Researcher: The target is an MDMPI C-terminal domain-containing protein from Nocardiopsis dassonvillei, possibly just one domain of it: MGRALELPADLVADGVDEFLAFMLALGSGPPEGFEAVVCLRTADFGRAWTVVPSAGTWRTRPVAEDGATTTVEGTASDLMLLLRGRTGTSRVRVDGDALAALLSAAGTE

The starting design is a 65-residue minibinder: SSPREEKERALRRAIAEARRLRRRVRRLRRILEEDPDSEYYEELYKIAIELIKKILEIIVIALEN

Backbone model:
């Protein structure tokens, strides 16, 4: 009578959501003059987020939106590791060049 | 107990704690939607940090496999 232990993708994706929607907005904000829009997608769970610079902060909407200049795709776990500075970009697919700015602000907790 | 059993027990505890933290975050966010002048913003910030840390711990434990 035991449960098989699997990593709950929904819980991990909720962690990504909390980080992007709440924690990032409370951080130091985007670099001066930063205007790029970054979309992140989970490969394993069908979640997406669009992160925009807005009034000196990062704002996140929990949907994919047209017009993103940079996209990042990976499993929820790989996105979390990336956002928390535990990996480089080798575990995710990146298209565009704005990710470094987002990751710099993500590391200022 | 075996190393595998210790890992599974640690993972179960971490998942259970993360689920408790998630419920608290969801409750605090609802409270703040109804009362945005509440002092609960600082509690939400603290609990959200704990949730994110616990989820990262879960991921790290799982990857050791």

Where does it sit?

Modeller: Its two helices lie across a largely helical site. Helix 1 runs from the target's loop at Leu5 and Pro8 to its acidic Asp10, Asp14 and Glu18. Helix 2 covers the target's hydrophobic Phe19, Phe22 and Met23 and reaches Met80, Leu81 and Arg84. Every structure and outcome here is a prediction, with no binding measurement behind it.

Researcher: Each trial makes replacements in the working design, the best binder so far, and is compared with it. What do Leu11→Phe in helix 1 and Leu56→Arg in helix 2 do?

Modeller: The modelled chance of binding hardly moves, so neither is kept. Phe11 extends the contact with the target's Leu5 to Glu6 and Leu7. Arg56 loses the target's Arg86 and puts positive charge beside its Arg84. A gain and a penalty may cancel, or both may be small.

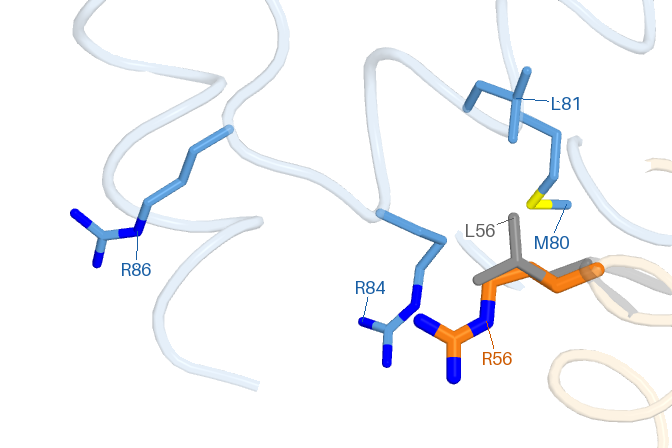
Leu56→Arg near the target's Arg84 and Arg86, with the old side chain gray, the new one orange and target residues blue. Only one of the repeated predictions is pictured each time, with dashes for its possible hydrogen bonds; a bond that most other predictions lack is treated as absent in the text.

Researcher: And Glu8→Arg with Ala18→Val, both in helix 1?

Modeller: That design is less likely to bind, by the model, and is dropped. Arg8 still lies against the target's Leu5, and Val18 against the target's Leu11, so the contacts don't explain the decline.

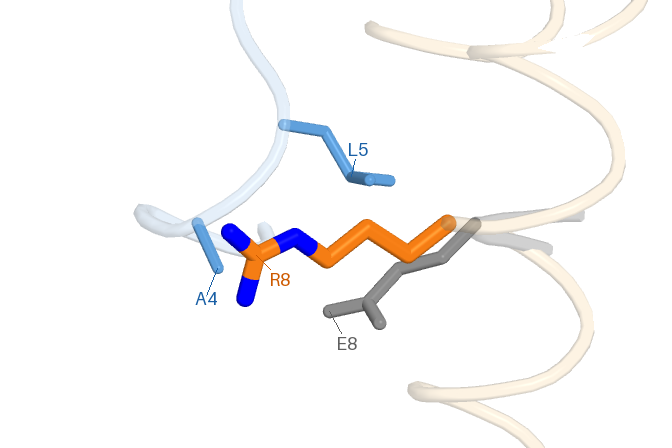
Glu8→Arg beside the target's Ala4 and Leu5.

Researcher: What about Arg26→Asp and Arg29→Asn, further along that helix?

Modeller: Binding becomes far less likely in the prediction, and the starting design stays. The arginines form salt bridges with the target's Asp14 and Glu18 respectively, whereas neither new residue keeps a steady contact. Shorter side chains probably cannot reach these partners, and aspartate brings negative charge to an already acidic surface.

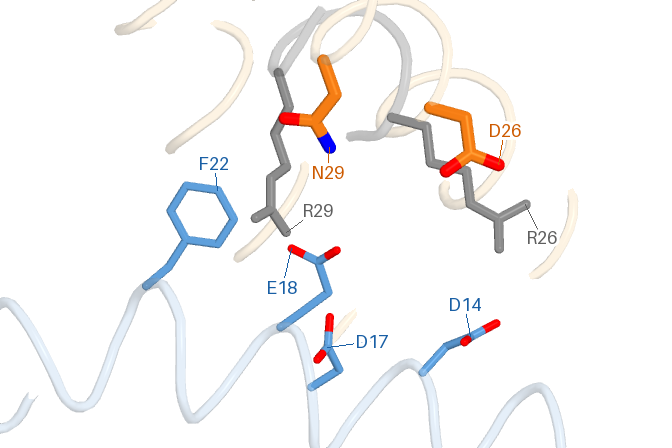
Arg26→Asp and Arg29→Asn opposite the target's Asp14, Asp17 and Glu18.

Researcher: How does Leu63→Met fare, near the end of helix 2?

Modeller: By the model it is about as likely to bind, so leucine remains. Leu63 only grazes the target's Leu81 and Arg91. Methionine settles against Leu81, but the binder's Ile59 loses the target's Val12, which may offset that.

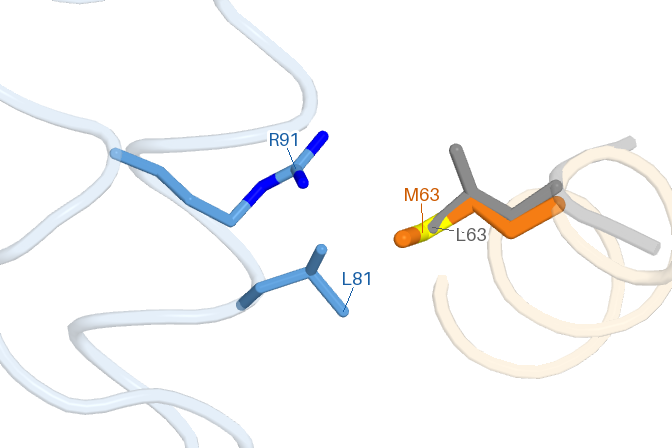
Leu63→Met near the target's Leu81 and Arg91.

Researcher: Take Ile15→Gly in helix 1 with Tyr45→Phe in helix 2.

Modeller: The model makes this pair less likely to bind, and it is discarded. Phe45 keeps tyrosine's contacts with the target's Phe22 and Leu26 and adds Met23. Gly15 gives up isoleucine's packing against the target's Pro8. Glycine also tends to destabilize helices, making it the likelier cause, though it isn't tested alone.

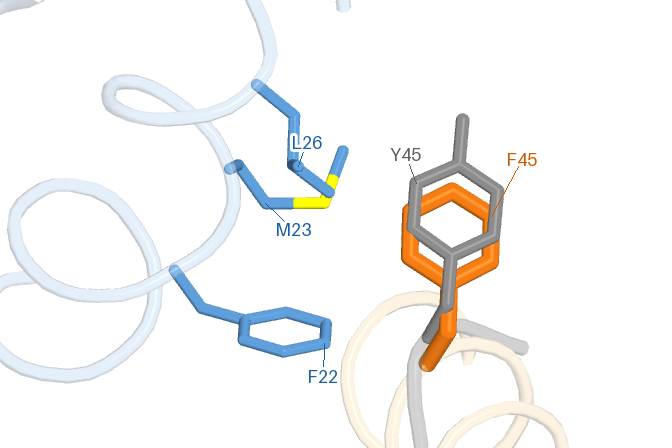
Tyr45→Phe beside the target's Phe22, Met23 and Leu26.

Researcher: What happens with Ile15→Lys and, in helix 2, Ile55→Val?

Modeller: Predicted binding is less likely, so both isoleucines stay. Lys15 still meets the target's Pro8 and adds a hydrogen bond to the backbone of Glu6. The shorter Val55 keeps the target's Val12 but trades its Leu11 for Gly15. Poorer hydrophobic packing at either position could outweigh the new bond.

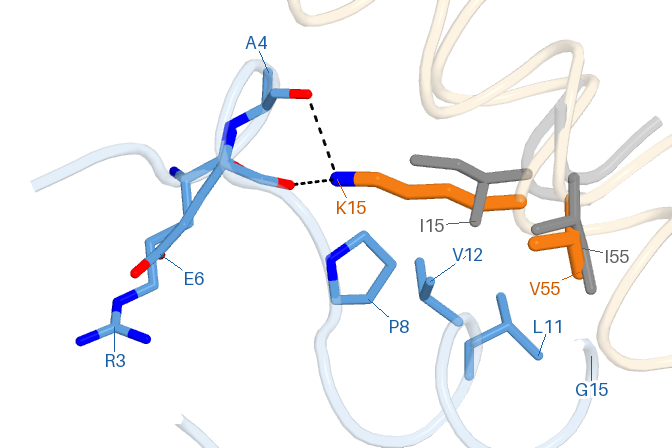
Ile15→Lys and Ile55→Val with the target's Glu6, Pro8, Leu11, Val12 and Gly15.

Researcher: And Ala48→Val, in helix 2?

Modeller: This one is more likely to bind, by the model, and becomes the working design. Alanine touches only the target's Phe22, while valine also reaches Glu18 and Met23. Its extra methyl groups seem to fill spare room on a hydrophobic patch, even though the binder's Ile52 lets go of Met23 and Ile59 of the target's Val12.

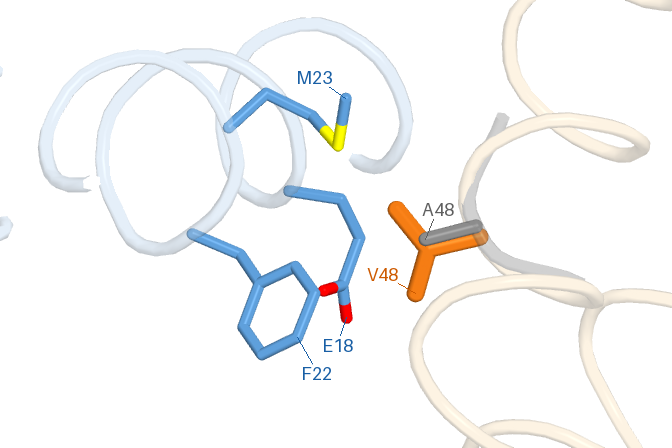
Ala48→Val among the target's Glu18, Phe22 and Met23.

Researcher: What of Arg22→Lys in helix 1 with Ile59→Met in helix 2?

Modeller: Together they make binding much less likely in the model, and neither is retained. Arg22 bridges the target's Asp10 and Asp14 and rests on its Leu11. Lysine holds only Asp14, and the binder's Arg26 loses its own bridge to that residue. Met59 keeps the target's Ser77, Met80 and Leu81 and adds Leu7 and Val12. I suspect the broken charge network, since arginine's broad tip spans neighbouring carboxylates more easily, but methionine may contribute.

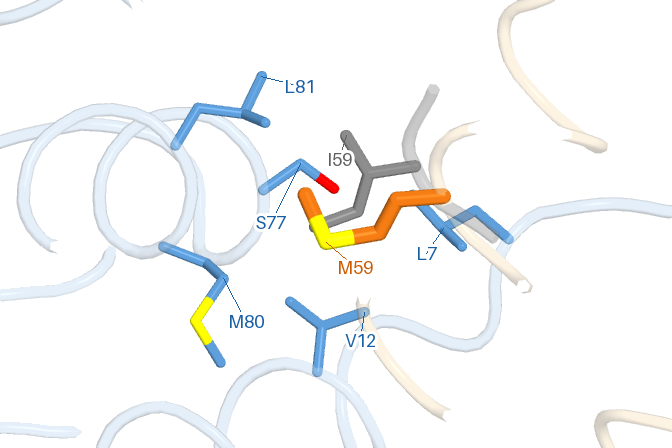
Ile59→Met among the target's Leu7, Val12, Ser77, Met80 and Leu81.

Researcher: How about Ala18→Gly in helix 1 with Leu51→Phe in helix 2?

Modeller: The predicted likelihood of binding rises, and both join Val48 in the working design. Leu51 only brushes the target's Glu18, whereas phenylalanine lies across its Leu11, Asp14, Gly15 and Glu18. A target glycine leaves an open surface that suits a flat ring. The binder's Gly18 nearly loses the target's Leu11, but may make room for that ring. The credit belongs to the pair.

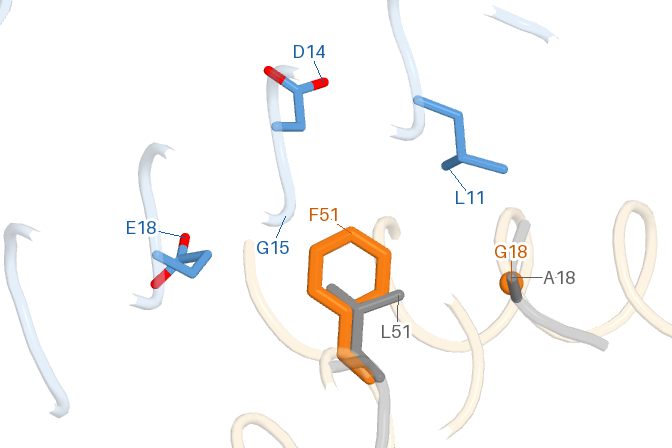
Ala18→Gly and Leu51→Phe by the target's Leu11, Asp14, Gly15 and Glu18.

Researcher: What do Arg29→Gln and Ile55→Glu do?

Modeller: They leave the design far less likely to bind, by the model, and are set aside. The binder shifts on the target. Glu55 abandons isoleucine's packing with the target's Leu11, Val12 and Met80 and ends up near the like-charged Glu18. Gln29 rests on the target's Phe22 instead of bridging to Glu18, and the binder's Arg22 swaps Asp10 for Glu18. Charge on a hydrophobic patch plausibly drives the shift, though the lost bridge may matter too.

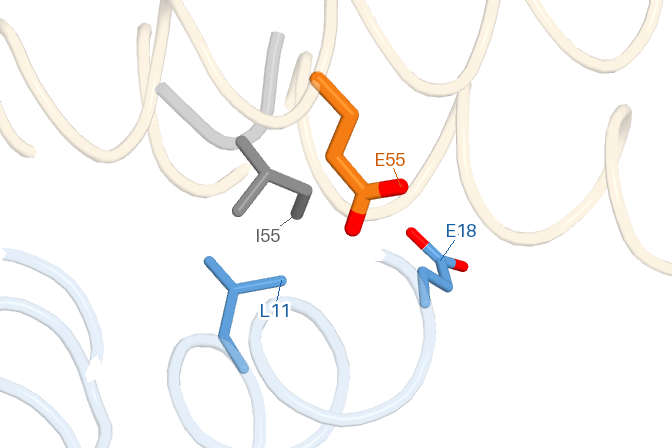
Ile55→Glu near the target's Leu11 and Glu18, with the old binder laid onto the new pose.

Researcher: And Lys7→Arg, early in helix 1, with Tyr45→Ile?

Modeller: Binding is about equally likely in the prediction, so the working design stands. Arg7 reaches the target's Leu5, where lysine has no stable partner. Ile45 loses the target's Met23 but keeps Phe22 and Leu26, suggesting that a hydrophobic side chain can serve here without a ring.

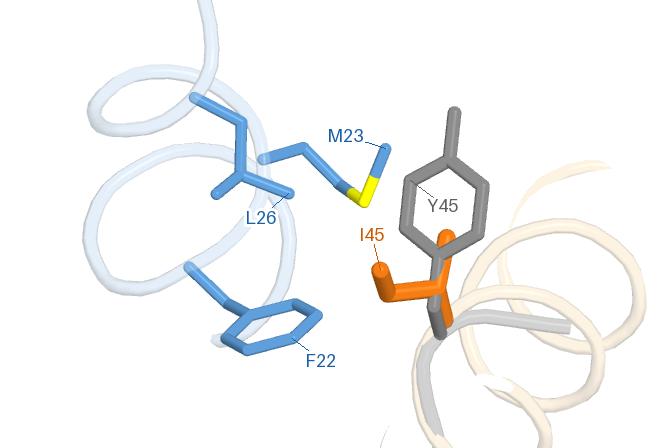
Tyr45→Ile beside the target's Phe22, Met23 and Leu26.

Researcher: What about Arg4→Trp, at the start of helix 1, with Ile55→Val?

Modeller: The model finds it no more or less likely to bind, and neither is adopted. Arg4 skims the target's Arg3, and tryptophan finds no lasting contact. Val55 loses the target's Leu11 but holds Val12 and Met80. This tolerance points toward Lys15 in the earlier decline, although Phe51 now covers the target's Leu11 and may compensate.

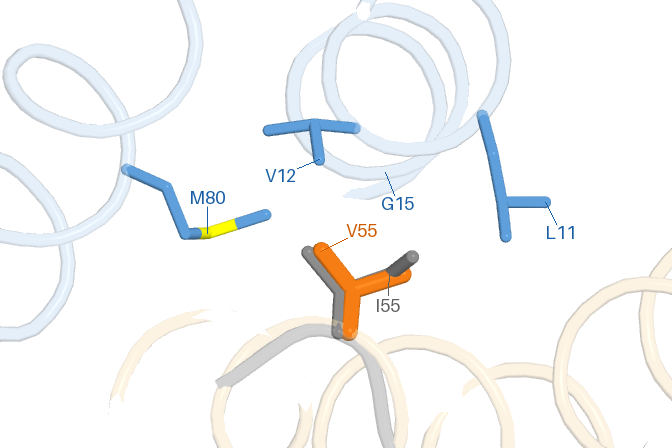
Ile55→Val with the target's Leu11, Val12, Gly15 and Met80.

Researcher: How do Lys7→Thr and Glu8→Lys turn out?

Modeller: The computed chance of binding is essentially unchanged, and both are left out. Position 7 has no steady partner either way, and Lys8 loosens the contact with the target's Leu5. Positive charge at position 8 thus seems tolerable, which casts some suspicion on Val18 in the earlier pairing with Arg8.

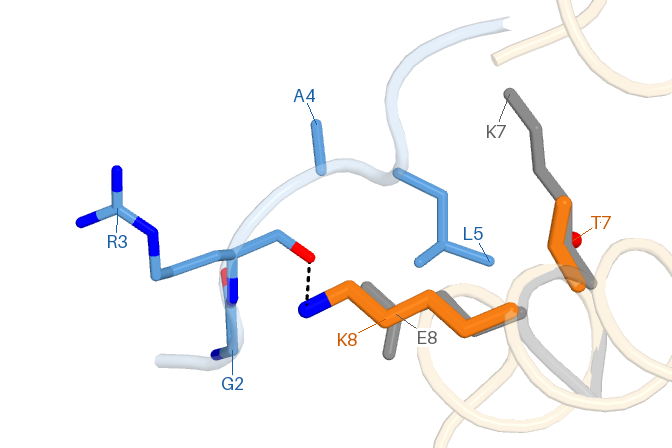
Lys7→Thr and Glu8→Lys near the target's Arg3, Ala4 and Leu5.

Researcher: And Arg29→His with Leu63→Arg?

Modeller: By the model, that design is more likely to bind, so both enter the working design. His29 replaces the salt bridge to the target's Glu18 with a hydrogen bond, keeping a partner that asparagine and glutamine miss. Arg63 turns a marginal position into a salt bridge with the target's Asp78, despite the positive Arg91 nearby. Either replacement could carry the gain.

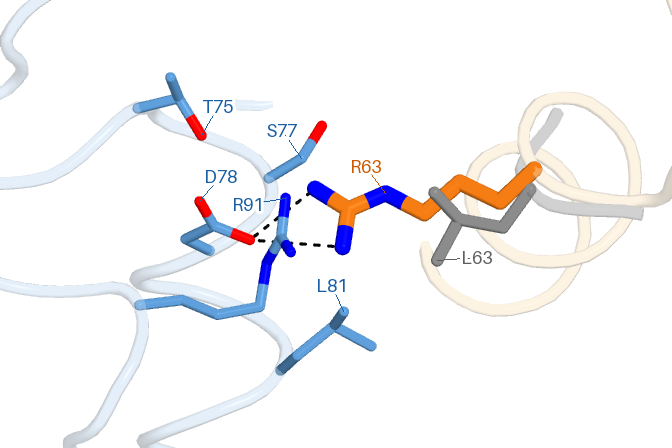
Leu63→Arg near the target's Asp78, Leu81 and Arg91.

Researcher: What follows from Leu11→Phe with Arg63→Lys?

Modeller: Predicted binding stays about as likely, and the working design is unchanged. Phe11 again spreads along the target's Leu5, Glu6 and Leu7. Lys63 loses the bridge to the target's Asp78 and leans on Leu81, still close to Arg91. Either the bridge is dispensable or the added packing makes up for it.

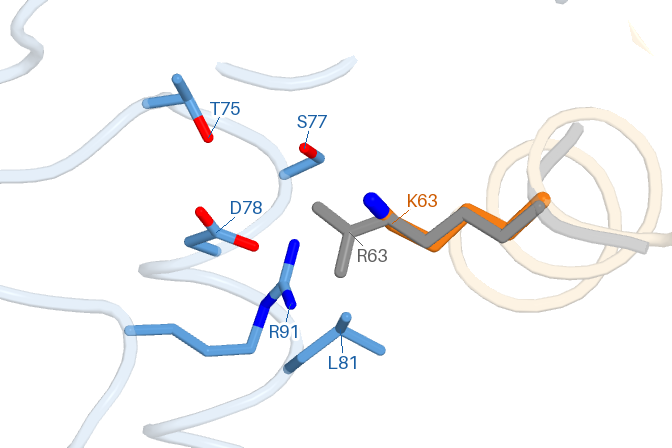
Arg63→Lys near the target's Asp78, Leu81 and Arg91.

Researcher: And Val60→Ile, in helix 2?

Modeller: It makes no real difference to the modelled likelihood of binding, so valine stays. Val60 has no stable target contact, and isoleucine only just reaches the target's Arg86, probably too lightly to matter.

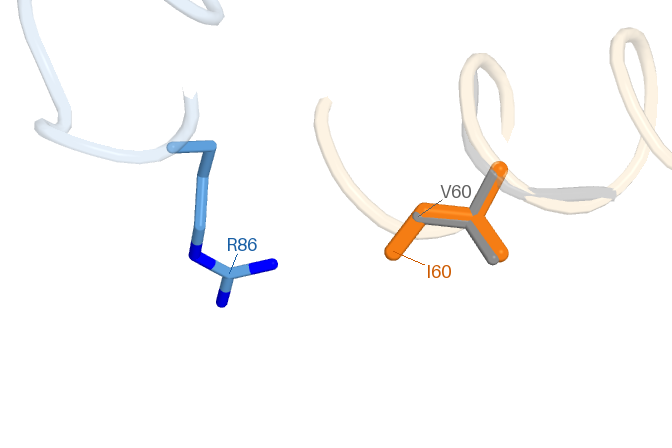
Val60→Ile near the target's Arg86.

Researcher: What does Arg26→Tyr do?

Modeller: The design is just about as likely to bind, by the model, and arginine is retained. Tyrosine exchanges the salt bridge with the target's Asp14 for a hydrogen bond. A long side chain that donates to this carboxylate seems sufficient, and aspartate offers neither the reach nor the donor.

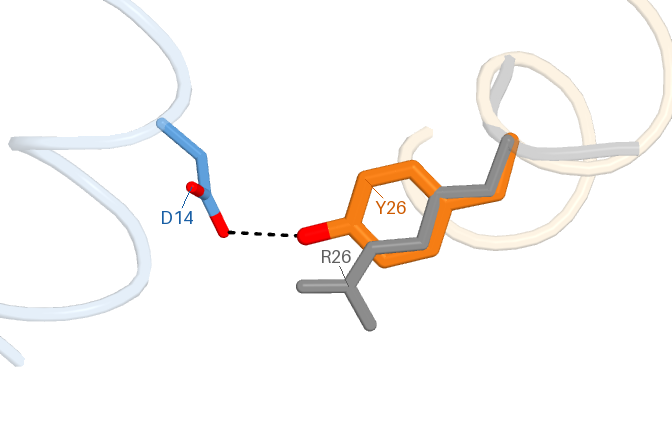
Arg26→Tyr beside the target's Asp14.

Researcher: How about Ile52→Ser, in helix 2?

Modeller: The prediction makes it less likely to bind, so isoleucine stays. Serine touches the target's Met23 and hydrogen-bonds to Arg84, but gives up the packing against Phe19. The binder's Tyr45 and Ile49 also lose Met23, and Val48 loses Glu18. A polar bond apparently cannot replace hydrophobic bulk here.

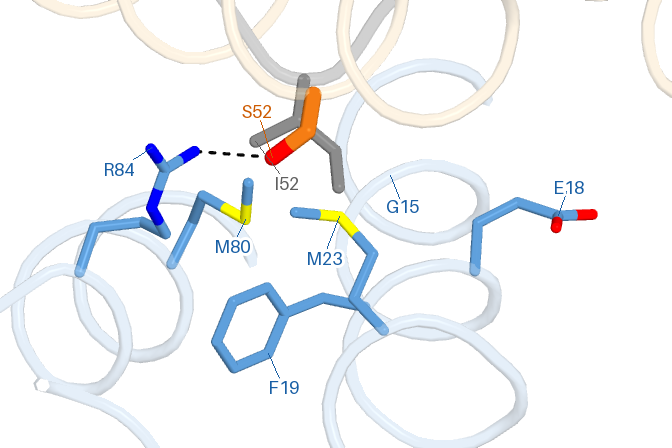
Ile52→Ser among the target's Phe19, Met23 and Arg84.

Researcher: Which design is best overall?

Modeller: The one carrying Ala18→Gly, Arg29→His, Ala48→Val, Leu51→Phe and Leu63→Arg. By the model it is far more likely to bind than the start, and its interface is predicted with confidence. Its sequence is: SSPREEKERALRRAIAEGRRLRRRVRRLHRILEEDPDSEYYEELYKIVIEFIKKILEIIVIAREN

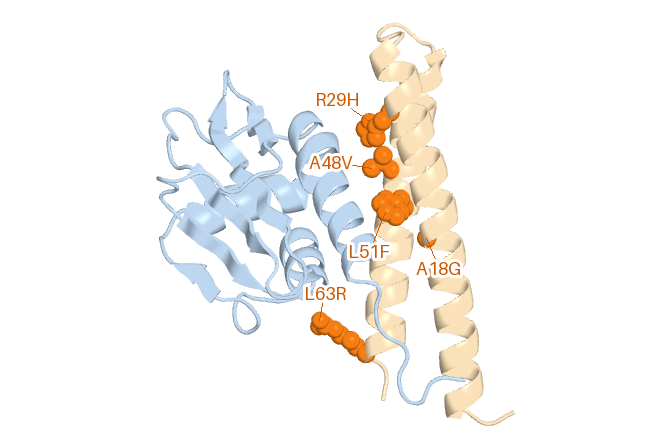
The whole final complex, with the target pale blue, the binder pale orange and side chains that differ from the start as orange spheres.

Researcher: So what does this target want from a binder?

Modeller: The predictions favor a well-filled hydrophobic face on helix 2: Val48 against the target's Phe22 and Met23, Ile52 against Phe19, and Phe51 over Gly15, paired with glycine at binder position 18. Binder positions 45 and 55 accept some variation among hydrophobic residues, while Ile59 covers the target's Met80 and Leu81.

On helix 1, they favor Ile15 against the target's Pro8, Arg22 spanning Asp10 and Asp14, and hydrogen-bond donors at positions 26 and 29 that reach Asp14 and Glu18. Arg63 can pair with the target's Asp78, though that bridge's own value is uncertain.

They disfavor a small polar residue at binder position 52 and, judging from paired replacements, acids at 26 or 55, glycine or lysine at 15, and disruption of the contacts with the target's acidic patch.